# Nanobody variants against Arabidopsis F-actin-capping protein subunit alpha

The target is F-actin-capping protein subunit alpha from Arabidopsis thaliana.

Target sequence: MADEEDELLETELSYDQKKEIAKWFFLNAPAGEINYVAKDLKAVLSDEEVYNEAAMEAFPVYNKTHMICLEMPSGAGDVIVSSYSEINENEYLDPRTAQVAIVDHVKQICTKVRPANDEELPSLYIEEYRYALDAEIQRYVSESYPKGMSAVNCVKGKDNEGPGSDFELVVIITAMRLSPQNFCNGSWRSVWNIDFQDESQVLDIKGKLQVGAHYFEEGNVELDAKKDFQDSTIFQSADDCAIAIANIIRHHETEYLASLEVAYSKLPDNTFKDLRRKLPVTRTLFPWQNTLQFSLTREVEKELGLGK

Starting nanobody, numbered sequentially along the chain: ELQLVESGGGLVQAGGSLTVSCAASGFIFSTVAMAWSRQAPGKERELVATITSGGDTYYADTVKGRFTISRDNAKNTLYLQMNSLKPEDTAMYYCAASSPLWGIIERGKFYEYWGQGTQVTVSG

Structure prediction before any mutation:
């Protein structure tokens, strides 16, 4: 009876069920940890075709969501993988160098670059604004986010050749720190949409911040904090806009970090010892039968005041 | 980029007092956690005192009650007041800062920026 039920549970795992479970684990990997999840899944999944398909479907979503940075060949710098830089599934624009990175998502590498064509780049008019903003953001990031990366992309109105039409720039700021010696990995992502409105002579500024932390001393705790912002400023010259936008971004991000520090100081010290398990990060085989028996939410055993 | 410059080190007799300071530039000083660390010859670097952006302090047991860390956000300056100095306090004293983000995430266990140090020598 028990052996037959165990055998039926094992044979009842369909290809699609295994694939969807594997995709769920990939997509829920903490920032910077998808390859640890991949190693564990490869050790557990006997069917390489399930693994390969799940990885091919999940890694592109993971990489864009986490805005991973990939080194371009020949010392050309880094490209940020995002929906804002996406030309197609495997090609991502670096507006700073006017190159297109060709990406292998599953390997998380840039295999080669090609020059961007004219239709992939903003007009010279918009490029003045994009370039000036990029310079101010790089300065801010170098001061505020050690090893942080940034990009400024034009996402609307690329062909606008002068005053009279609206365009939109997006600022991306990303930083990540893996600190296994302190049992902690962390990430920062902020995205700022700047809508340059010619009619009203106003810049409409919207920001979204996300802070991630994974604490793994005596178990697993994940923090995922998000914040939205709204602001505006006057439509001015490229240089004046760049300064004003960077000051607005710095102000909001600095205020948010100060508020986050206050919130952290109120957490009990034992909060980070009492664990909520999101993913198996061990080197042991993943127990498919136990996962199905307990549901995928089994990994979430304790809520540590982080809202999960 | 944040720059940290220590000053105020020197020679002092045992039982004496000395204040070292650290000037910070190129960063939003009021938002970072700061620390003093020291390294005696042939020994590993030791965290001496920390102060959060909100002013909460921590001290190593070896200096508790004798040393006081403080900060002046208007002057972008960190201080360490050292009283009742002992010969074993002889070391190079380093100013350190975390970025706002990583200082929060690692709960004061990571300092990305370091100064060049100032020598404190306690005779006697």
């Amino acid at each position: 009876m028990a052996d037959e039920e165990d055998e039926l549970l094992e044979t009842e795992l369909s290809y699609d069920q295994k694939k969807e479970i594997a995709k769920w684990f990939f997509l829920n990997a903490p920032a910077g940890e998808i390859n640890y999840v991949a190693k564990d899944l490869k050790a557990v999944l006997s069917d390489e075709e399930v693994y390969n398909e799940a990885a091919m479907e999940a890694f592109p979503v993971y990489n864009k969501t986490h805005m991973i940075c990939l080194e371009m060949p020949s010392g050309a710098g880094d490209v940020i993988v995002s929906s804002y830089s996406e030309i197609n599934e495997n090609e991502y624009l670096d507006p700073r160098t006017a190159q297109v990175a060709i990406v292998d998502h599953v390997k998380q590498i840039c295999t080669k670059v090609r020059p961007a064509n004219d239709e992939e780049l903003p007009s010279l008019y918009i490029e003045e604004y994009r370039y000036a903003l990029d310079a101010e953001i790089q300065r801010y990031v170098s001061e505020s986010y050690p090893k942080g990366m940034s990009a400024v992309n034009c996402v609307k109105g690329k062909d606008n050749e002068g005053p009279g039409s609206d365009f939109e720039l997006v600022v991306i700021i990303t930083a990540m720190r893996l600190s296994p010696q302190n049992f902690c990995n962390g990430s920062w992502r902020s995205v700022w949409n700047i809508d340059f409105q010619d009619e009203s002579q106003v810049l409409d500024i919207k920001g979204k911040l996300q802070v991630g932390a994974h604490y793994f001393e005596e178990g697993n705790v994940e923090l995922d904090a998000k914040k939205d912002f709204q602001d505006s400023t006057i439509f001015q010259s490229a240089d004046d806009c760049a300064i004003a936008i960077a000051n607005i971004i710095r102000h909001h991000e600095t205020e948010y970090l100060a508020s986050l520090e206050v919130a952290y100081s109120k957490l009990p010290d034992n909060t980070f010892k009492d664990l909520r398990r999101k993913l198996p990060v061990t080197r042991t085989l993943f127990p498919w039968q136990n996962t199905l028996q307990f549901s995928l939410t089994r990994e979430v055993e304790k809520e540590l005041g982080l809202g999960k | 980029e944040l720059q940290l410059v220590e000053s105020g080190g020197g020679l002092v007799q045992a039982g004496g007092s000395l204040t070292v300071s650290c000037a910070a530039s190129g960063f939003i000083f009021s938002t970072v956690a700061m620390a003093w660390s020291r390294q005696a010859p042939g020994k590993e670097r030791e965290l001496v005192a920390t102060i959060t952006s909100g002013g909460d302090t921590y001290y190593a047991d070896t200096v508790k009650g004798r040393f006081t860390i403080s900060r002046d956000n208007a002057k972008n300056t960190l201080y360490l007041q050292m009283n009742s100095l002992k010969p074993e306090d002889t070391a190079m004293y380093y100013c350190a800062a975390s970025s706002p983000l990583w200082g929060i995430i690692e709960r004061g266990k990571f300092y990305e920026y370091w100064g060049q140090g100032t020598q404190v020598t306690v005779s006697g």

All structures and binding outcomes here are computed predictions, and none rests on an experiment.

## 1. Leu101Tyr and Glu112Tyr

Both replacements lie in the binder's CDR3, where Leu101 rests against target Tyr145, Trp188 and Leu257, and Glu112 against target Pro146. The candidate severely underperforms the starting design in silico, so that design remains the current lead.

No reliable binding pose emerges. Tyrosine may be too bulky or polar for the leucine's hydrophobic site, but either replacement could be responsible.

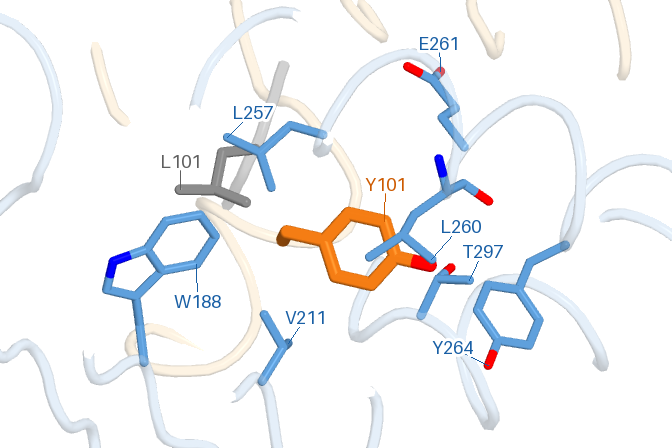
Leu101Tyr near target Trp188 and Leu257, with the old binder overlaid on the new pose, the old side chain gray, the new one orange and target residues blue. Throughout, dashed lines are the polar contacts of just the one model drawn; the text goes by what most predictions agree on, which may be fewer bonds.

## 2. Ser53Val and Gly54Tyr

In CDR2, Ser53 hydrogen-bonds to target Glu261 through its backbone and side chain, while Gly54 only grazes that glutamate. The modelled interaction gets weaker, and the pair is dropped.

Val53 merely leans on Glu261. Tyr54 hydrogen-bonds to the backbone of target Ala258 and lies along Ala258, Glu261 and Val262. Among changes elsewhere, binder Arg107 loses its salt bridge to target Asp269. The added packing probably fails to repay the lost polar interactions.

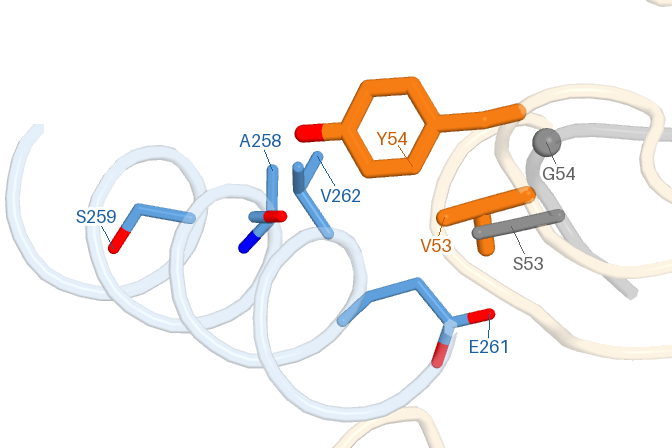
Ser53Val and Gly54Tyr beside target Ala258, Glu261 and Val262.

## 3. Arg107Met and Glu112Asp

CDR3 Arg107 pairs with target Asp269, hydrogen-bonds to the Tyr264 backbone and touches Phe272. Binder Glu112 contacts target Pro146. The combination is predicted to be slightly advantageous and becomes the current lead.

Met107 settles against target Tyr215 and Tyr264, and Asp112 forms a salt bridge with target Arg177, although binder Glu106 loses some contacts. Methionine plausibly suits its aromatic neighbours and aspartate the positive charge, but their shares of the gain cannot be separated.

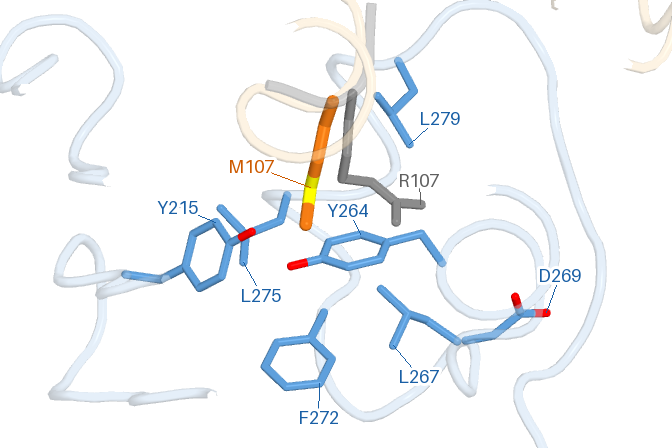
Arg107Met among target Tyr215, Tyr264, Asp269 and Phe272.

## 4. Phe110Asp

The ring of CDR3 Phe110 lies against target Arg177. Exchanging it for a small acid is predicted to be tolerated, with no clear benefit, so the current lead stands.

Asp110 hydrogen-bonds to target Gln181 and Asn182. These polar contacts seem to compensate roughly for the ring's packing.

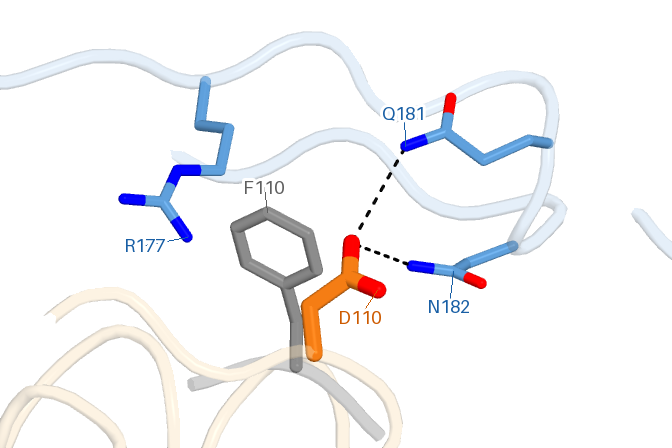
Phe110Asp with target Arg177, Gln181 and Asn182.

## 5. Phe110Met

The same phenylalanine, still against target Arg177, now gives way to a flexible hydrophobic side chain. The modelled interaction stays about level, and methionine is not kept.

Met110 only brushes target Gln181 and Asn182, and some other CDR3 contacts lapse while binder Leu2 reaches target Ser142. The ring's contact with Arg177 appears dispensable.

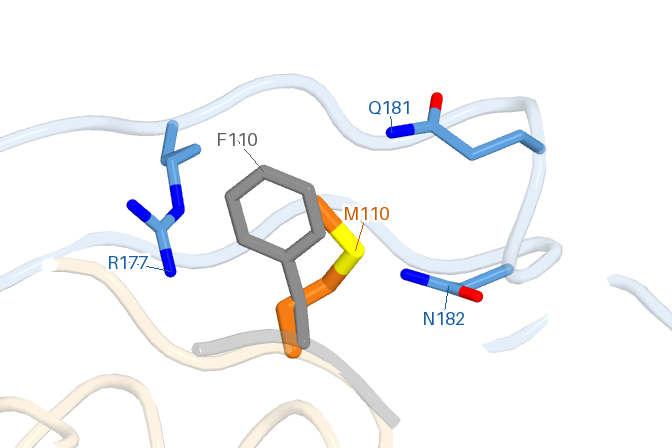
Phe110Met near target Arg177, Gln181 and Asn182.

## 6. Trp102Asp

CDR3 Trp102 spreads across target Pro146 and the strand residues Ala175, Met176, Arg177 and Gly186. This replacement is predicted to be damaging, and the current lead keeps its tryptophan.

Asp102 makes a salt bridge with Arg177, but the pose moves and binder Leu101 pulls away from target Tyr145 and Leu257. The broad indole probably seats the loop in a way that a charge pair cannot.

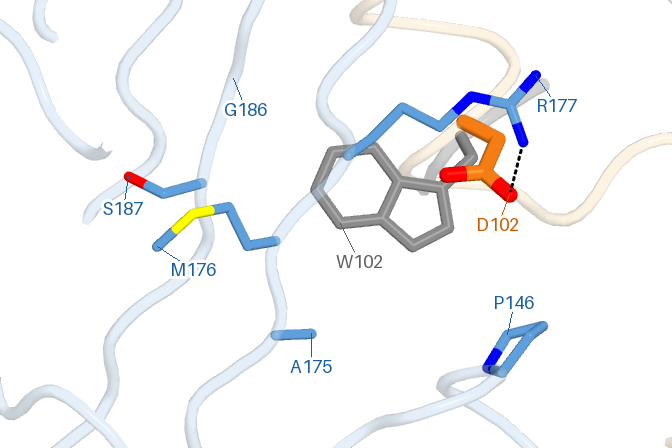
Trp102Asp against target Pro146, Ala175, Met176, Arg177 and Gly186.

## 7. Phe110Glu

Here a glutamate takes the place of CDR3 Phe110, which touches target Arg177. The candidate narrowly outperforms the current lead in silico and takes over.

Glu110 hydrogen-bonds to target Gln181 and Asn182. Aspartate reaches the same partners without a gain, so the contacts alone do not explain the difference. The longer side chain may allow a more comfortable geometry.

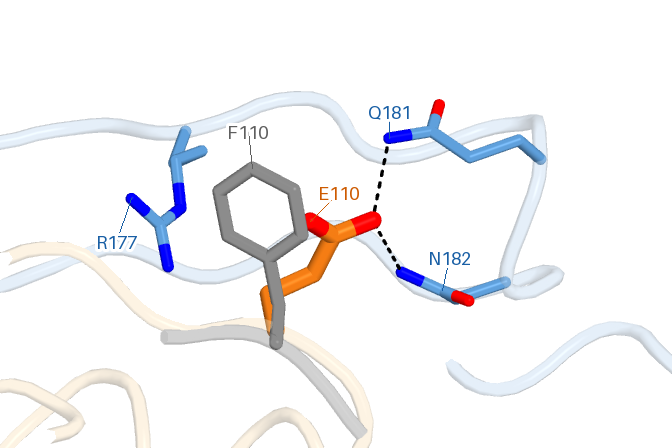
Phe110Glu beside target Arg177, Gln181 and Asn182.

## 8. Ser99Ile and Ile105Met

Within CDR3, Ser99 sits against target Pro146, while Ile105 touches target Ala213 and hydrogen-bonds through its backbone to Tyr215. Together the replacements are predicted to be very harmful, and neither is retained.

The binder can no longer be placed with confidence. A branched side chain may crowd position 99, or methionine may fit the target strand poorly, but the pair leaves the cause unresolved.

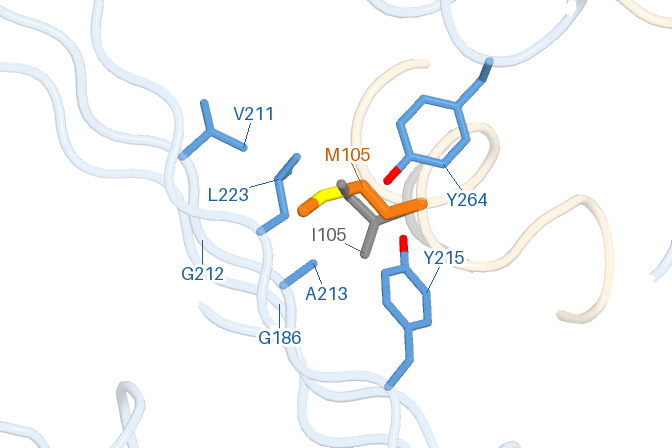
Ile105Met with target Gly186, Val211, Ala213 and Tyr215.

## 9. Thr31Lys and Gly103Gln

CDR1 Thr31 has only glancing contact with target Glu261, and CDR3 Gly103 has no consistent partner. The pair is predicted to be harmless but no real help, leaving the current lead in place.

Lys31 meets target Thr254, and Gln103 hydrogen-bonds to Glu261. Meanwhile binder Ser53 loses a hydrogen bond to that glutamate, and binder Ile105 and Met107 shed some packing. Gains and losses may simply cancel.

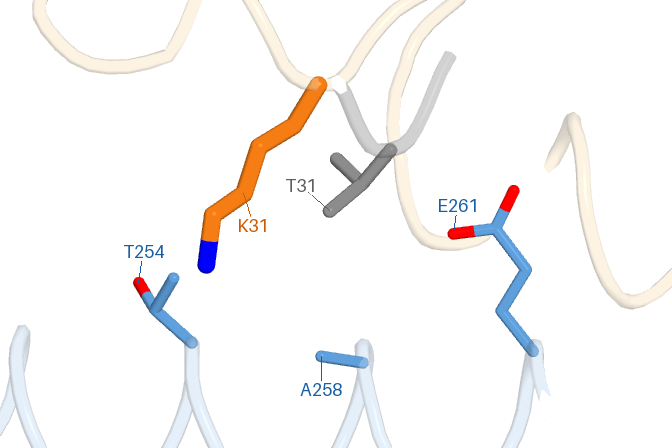
Thr31Lys near target Thr254, Ala258 and Glu261.

## 10. Thr31Tyr and Gly103Gln

Binder Thr31, at the fringe of target Glu261, becomes aromatic, and the unpartnered Gly103 again becomes glutamine. In silico the candidate roughly matches the current lead, and it is set aside.

Tyr31 rests on target Thr254, Gln103 scarcely reaches Glu261, and binder Ser53 again loses a hydrogen bond. At least alongside Gln103, reaching Thr254 from position 31 seems to offer little.

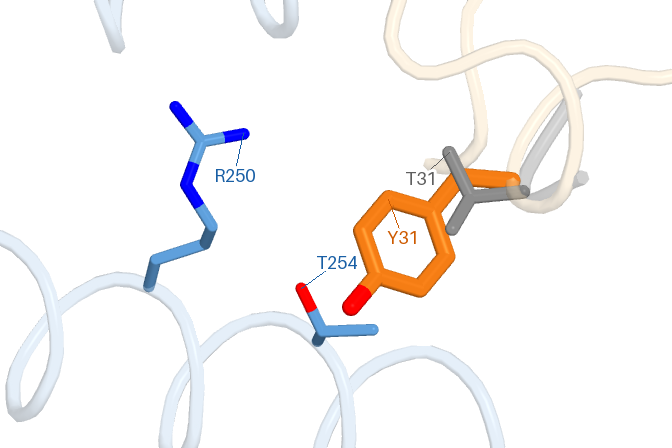
Thr31Tyr by target Arg250 and Thr254, with the old binder superimposed on the new pose.

## 11. Ile28Thr and Gly103Arg

CDR1 Ile28 leans on target Thr254, while CDR3 Gly103 makes no lasting contact. The modelled interaction gets slightly stronger, and both replacements join the current lead.

Thr28 hydrogen-bonds to target Glu143 and Arg250. Arg103 forms a salt bridge with target Glu261, which gives up a hydrogen bond to binder Ser53. Both new side chains plausibly complement these charged helical surfaces, though neither is tested alone.

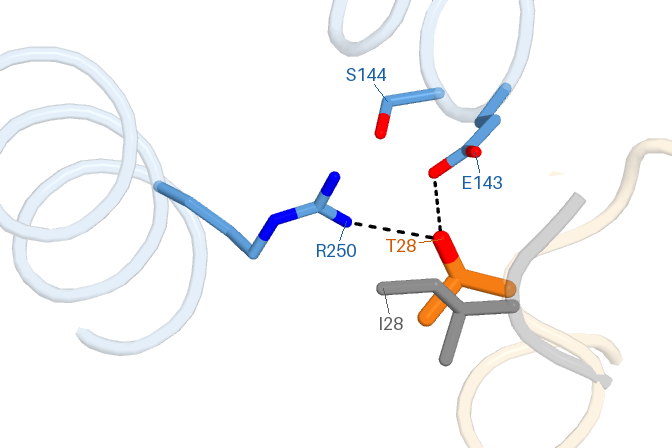
Ile28Thr by target Glu143, Ser144 and Arg250, with the old binder overlaid on the new pose.

## 12. Thr28His and Trp102Tyr

CDR1 Thr28 bridges target Glu143 and Arg250, and CDR3 Trp102 covers target Pro146, Ala175 to Arg177, and Gly186. The candidate underperforms in silico by a wide margin and is discarded.

There is no trustworthy pose from which to read contacts. A need for the full indole would agree with the Trp102Asp result, although histidine at position 28 could also contribute.

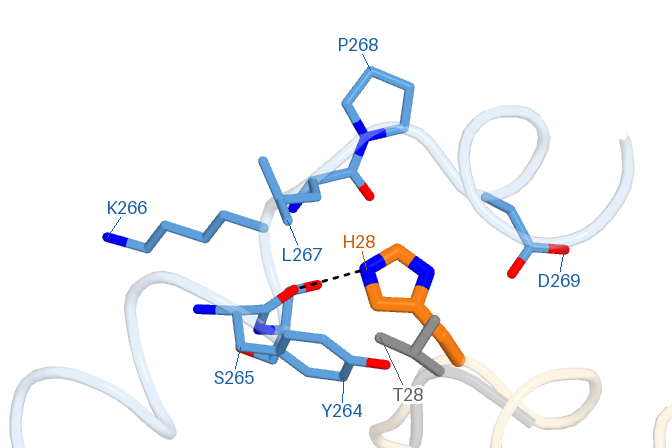
Thr28His with target Tyr264 to Asp269, the old binder superimposed on the new pose.

## 13. Val32Thr and Tyr113Ile

CDR1 Val32 has no persistent target contact, whereas CDR3 Tyr113 lies against target Pro146. The modelled interaction gets much weaker, so the current lead is unchanged.

Thr32 just skims target Glu261, and Ile113 makes no stable contact. Binder Glu1 gains a salt bridge to target Arg250, but binder Thr28 loses its hydrogen bonds and Leu101 leaves target Tyr145. Aromatic rings pack well on proline, so removing Tyr113 may matter, as may putting a polar group at position 32.

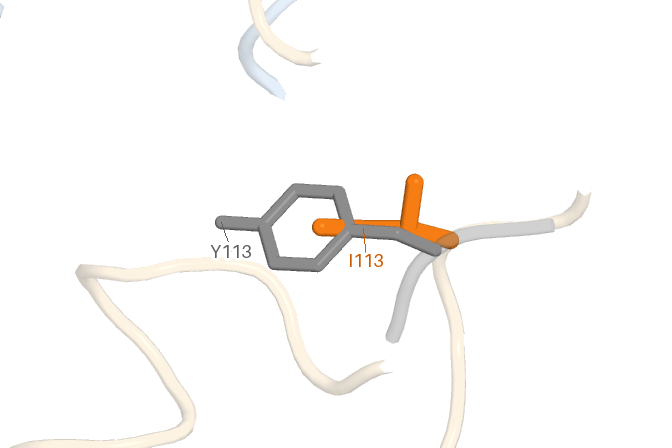
Tyr113Ile with the old binder overlaid on the new pose and no target residue near enough to draw.

## 14. Val32Phe

CDR1 Val32, which does not steadily engage the target, is enlarged to phenylalanine. The replacement is predicted to be highly advantageous, making this candidate the current lead.

Phe32 itself only grazes target Glu143 and Ser144, too little to explain the gain. Nearby, binder Phe27 now contacts Glu143, and binder Thr28 trades its side-chain hydrogen bond to Glu143 for one between the backbones. The ring may act indirectly by shaping CDR1.

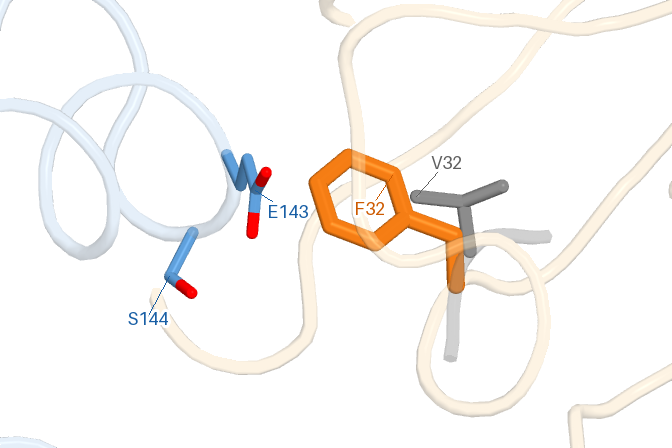
Val32Phe near target Glu143 and Ser144.

## What the predictions favor

Candidate 14 is the best overall and far outperforms the starting design in silico, with a confidently modelled interface. It carries Ile28Thr, Val32Phe, Gly103Arg, Arg107Met, Phe110Glu and Glu112Asp.

Final sequence: ELQLVESGGGLVQAGGSLTVSCAASGFTFSTFAMAWSRQAPGKERELVATITSGGDTYYADTVKGRFTISRDNAKNTLYLQMNSLKPEDTAMYYCAASSPLWRIIEMGKEYDYWGQGTQVTVSG

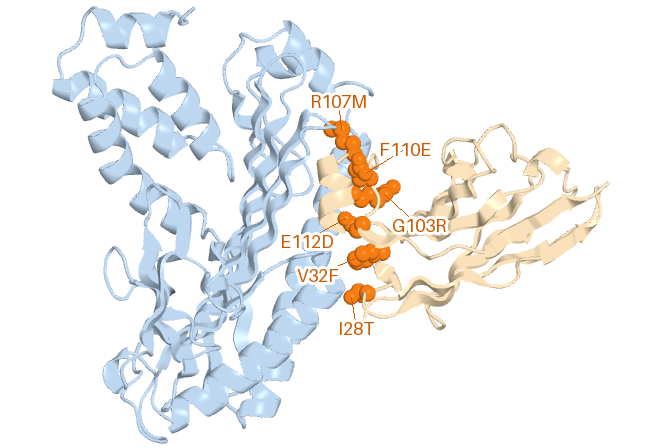
The whole final complex, with the target pale blue, the binder pale orange and side chains that differ from the start as orange spheres.

The predictions favor a hydrophobic CDR3 core. Binder Trp102 covers the target strands beside Pro146, a proline also contacted by binder Ser99 and Tyr113. Aliphatic Leu101 meets target Tyr145, Trp188 and Leu257, Ile104 follows the target helix from Leu257 to Tyr264, and Ile105 lies on target Gly186 and Val211. Met107 nestles among target Tyr215, Tyr264 and Phe272.

Around this core they favor complementary polar side chains: acids at binder positions 106 and 112 for target Arg177, glutamate at 110 for Asn182, arginine at 103 for Glu261 and threonine at 28 for Arg250. The predicted gains from polar replacements are slight and mostly come from paired changes. The clearest single gain comes from phenylalanine at 32, probably through loop shape.

The predictions argue against trading the binder's Trp102 for a small acid, even when a salt bridge results. From paired replacements only, they also discourage tyrosines at 101 and 112, isoleucine at 99 with methionine at 105, histidine at 28 with tyrosine at 102, threonine at 32 with isoleucine at 113, and bulkier hydrophobic residues at 53 and 54.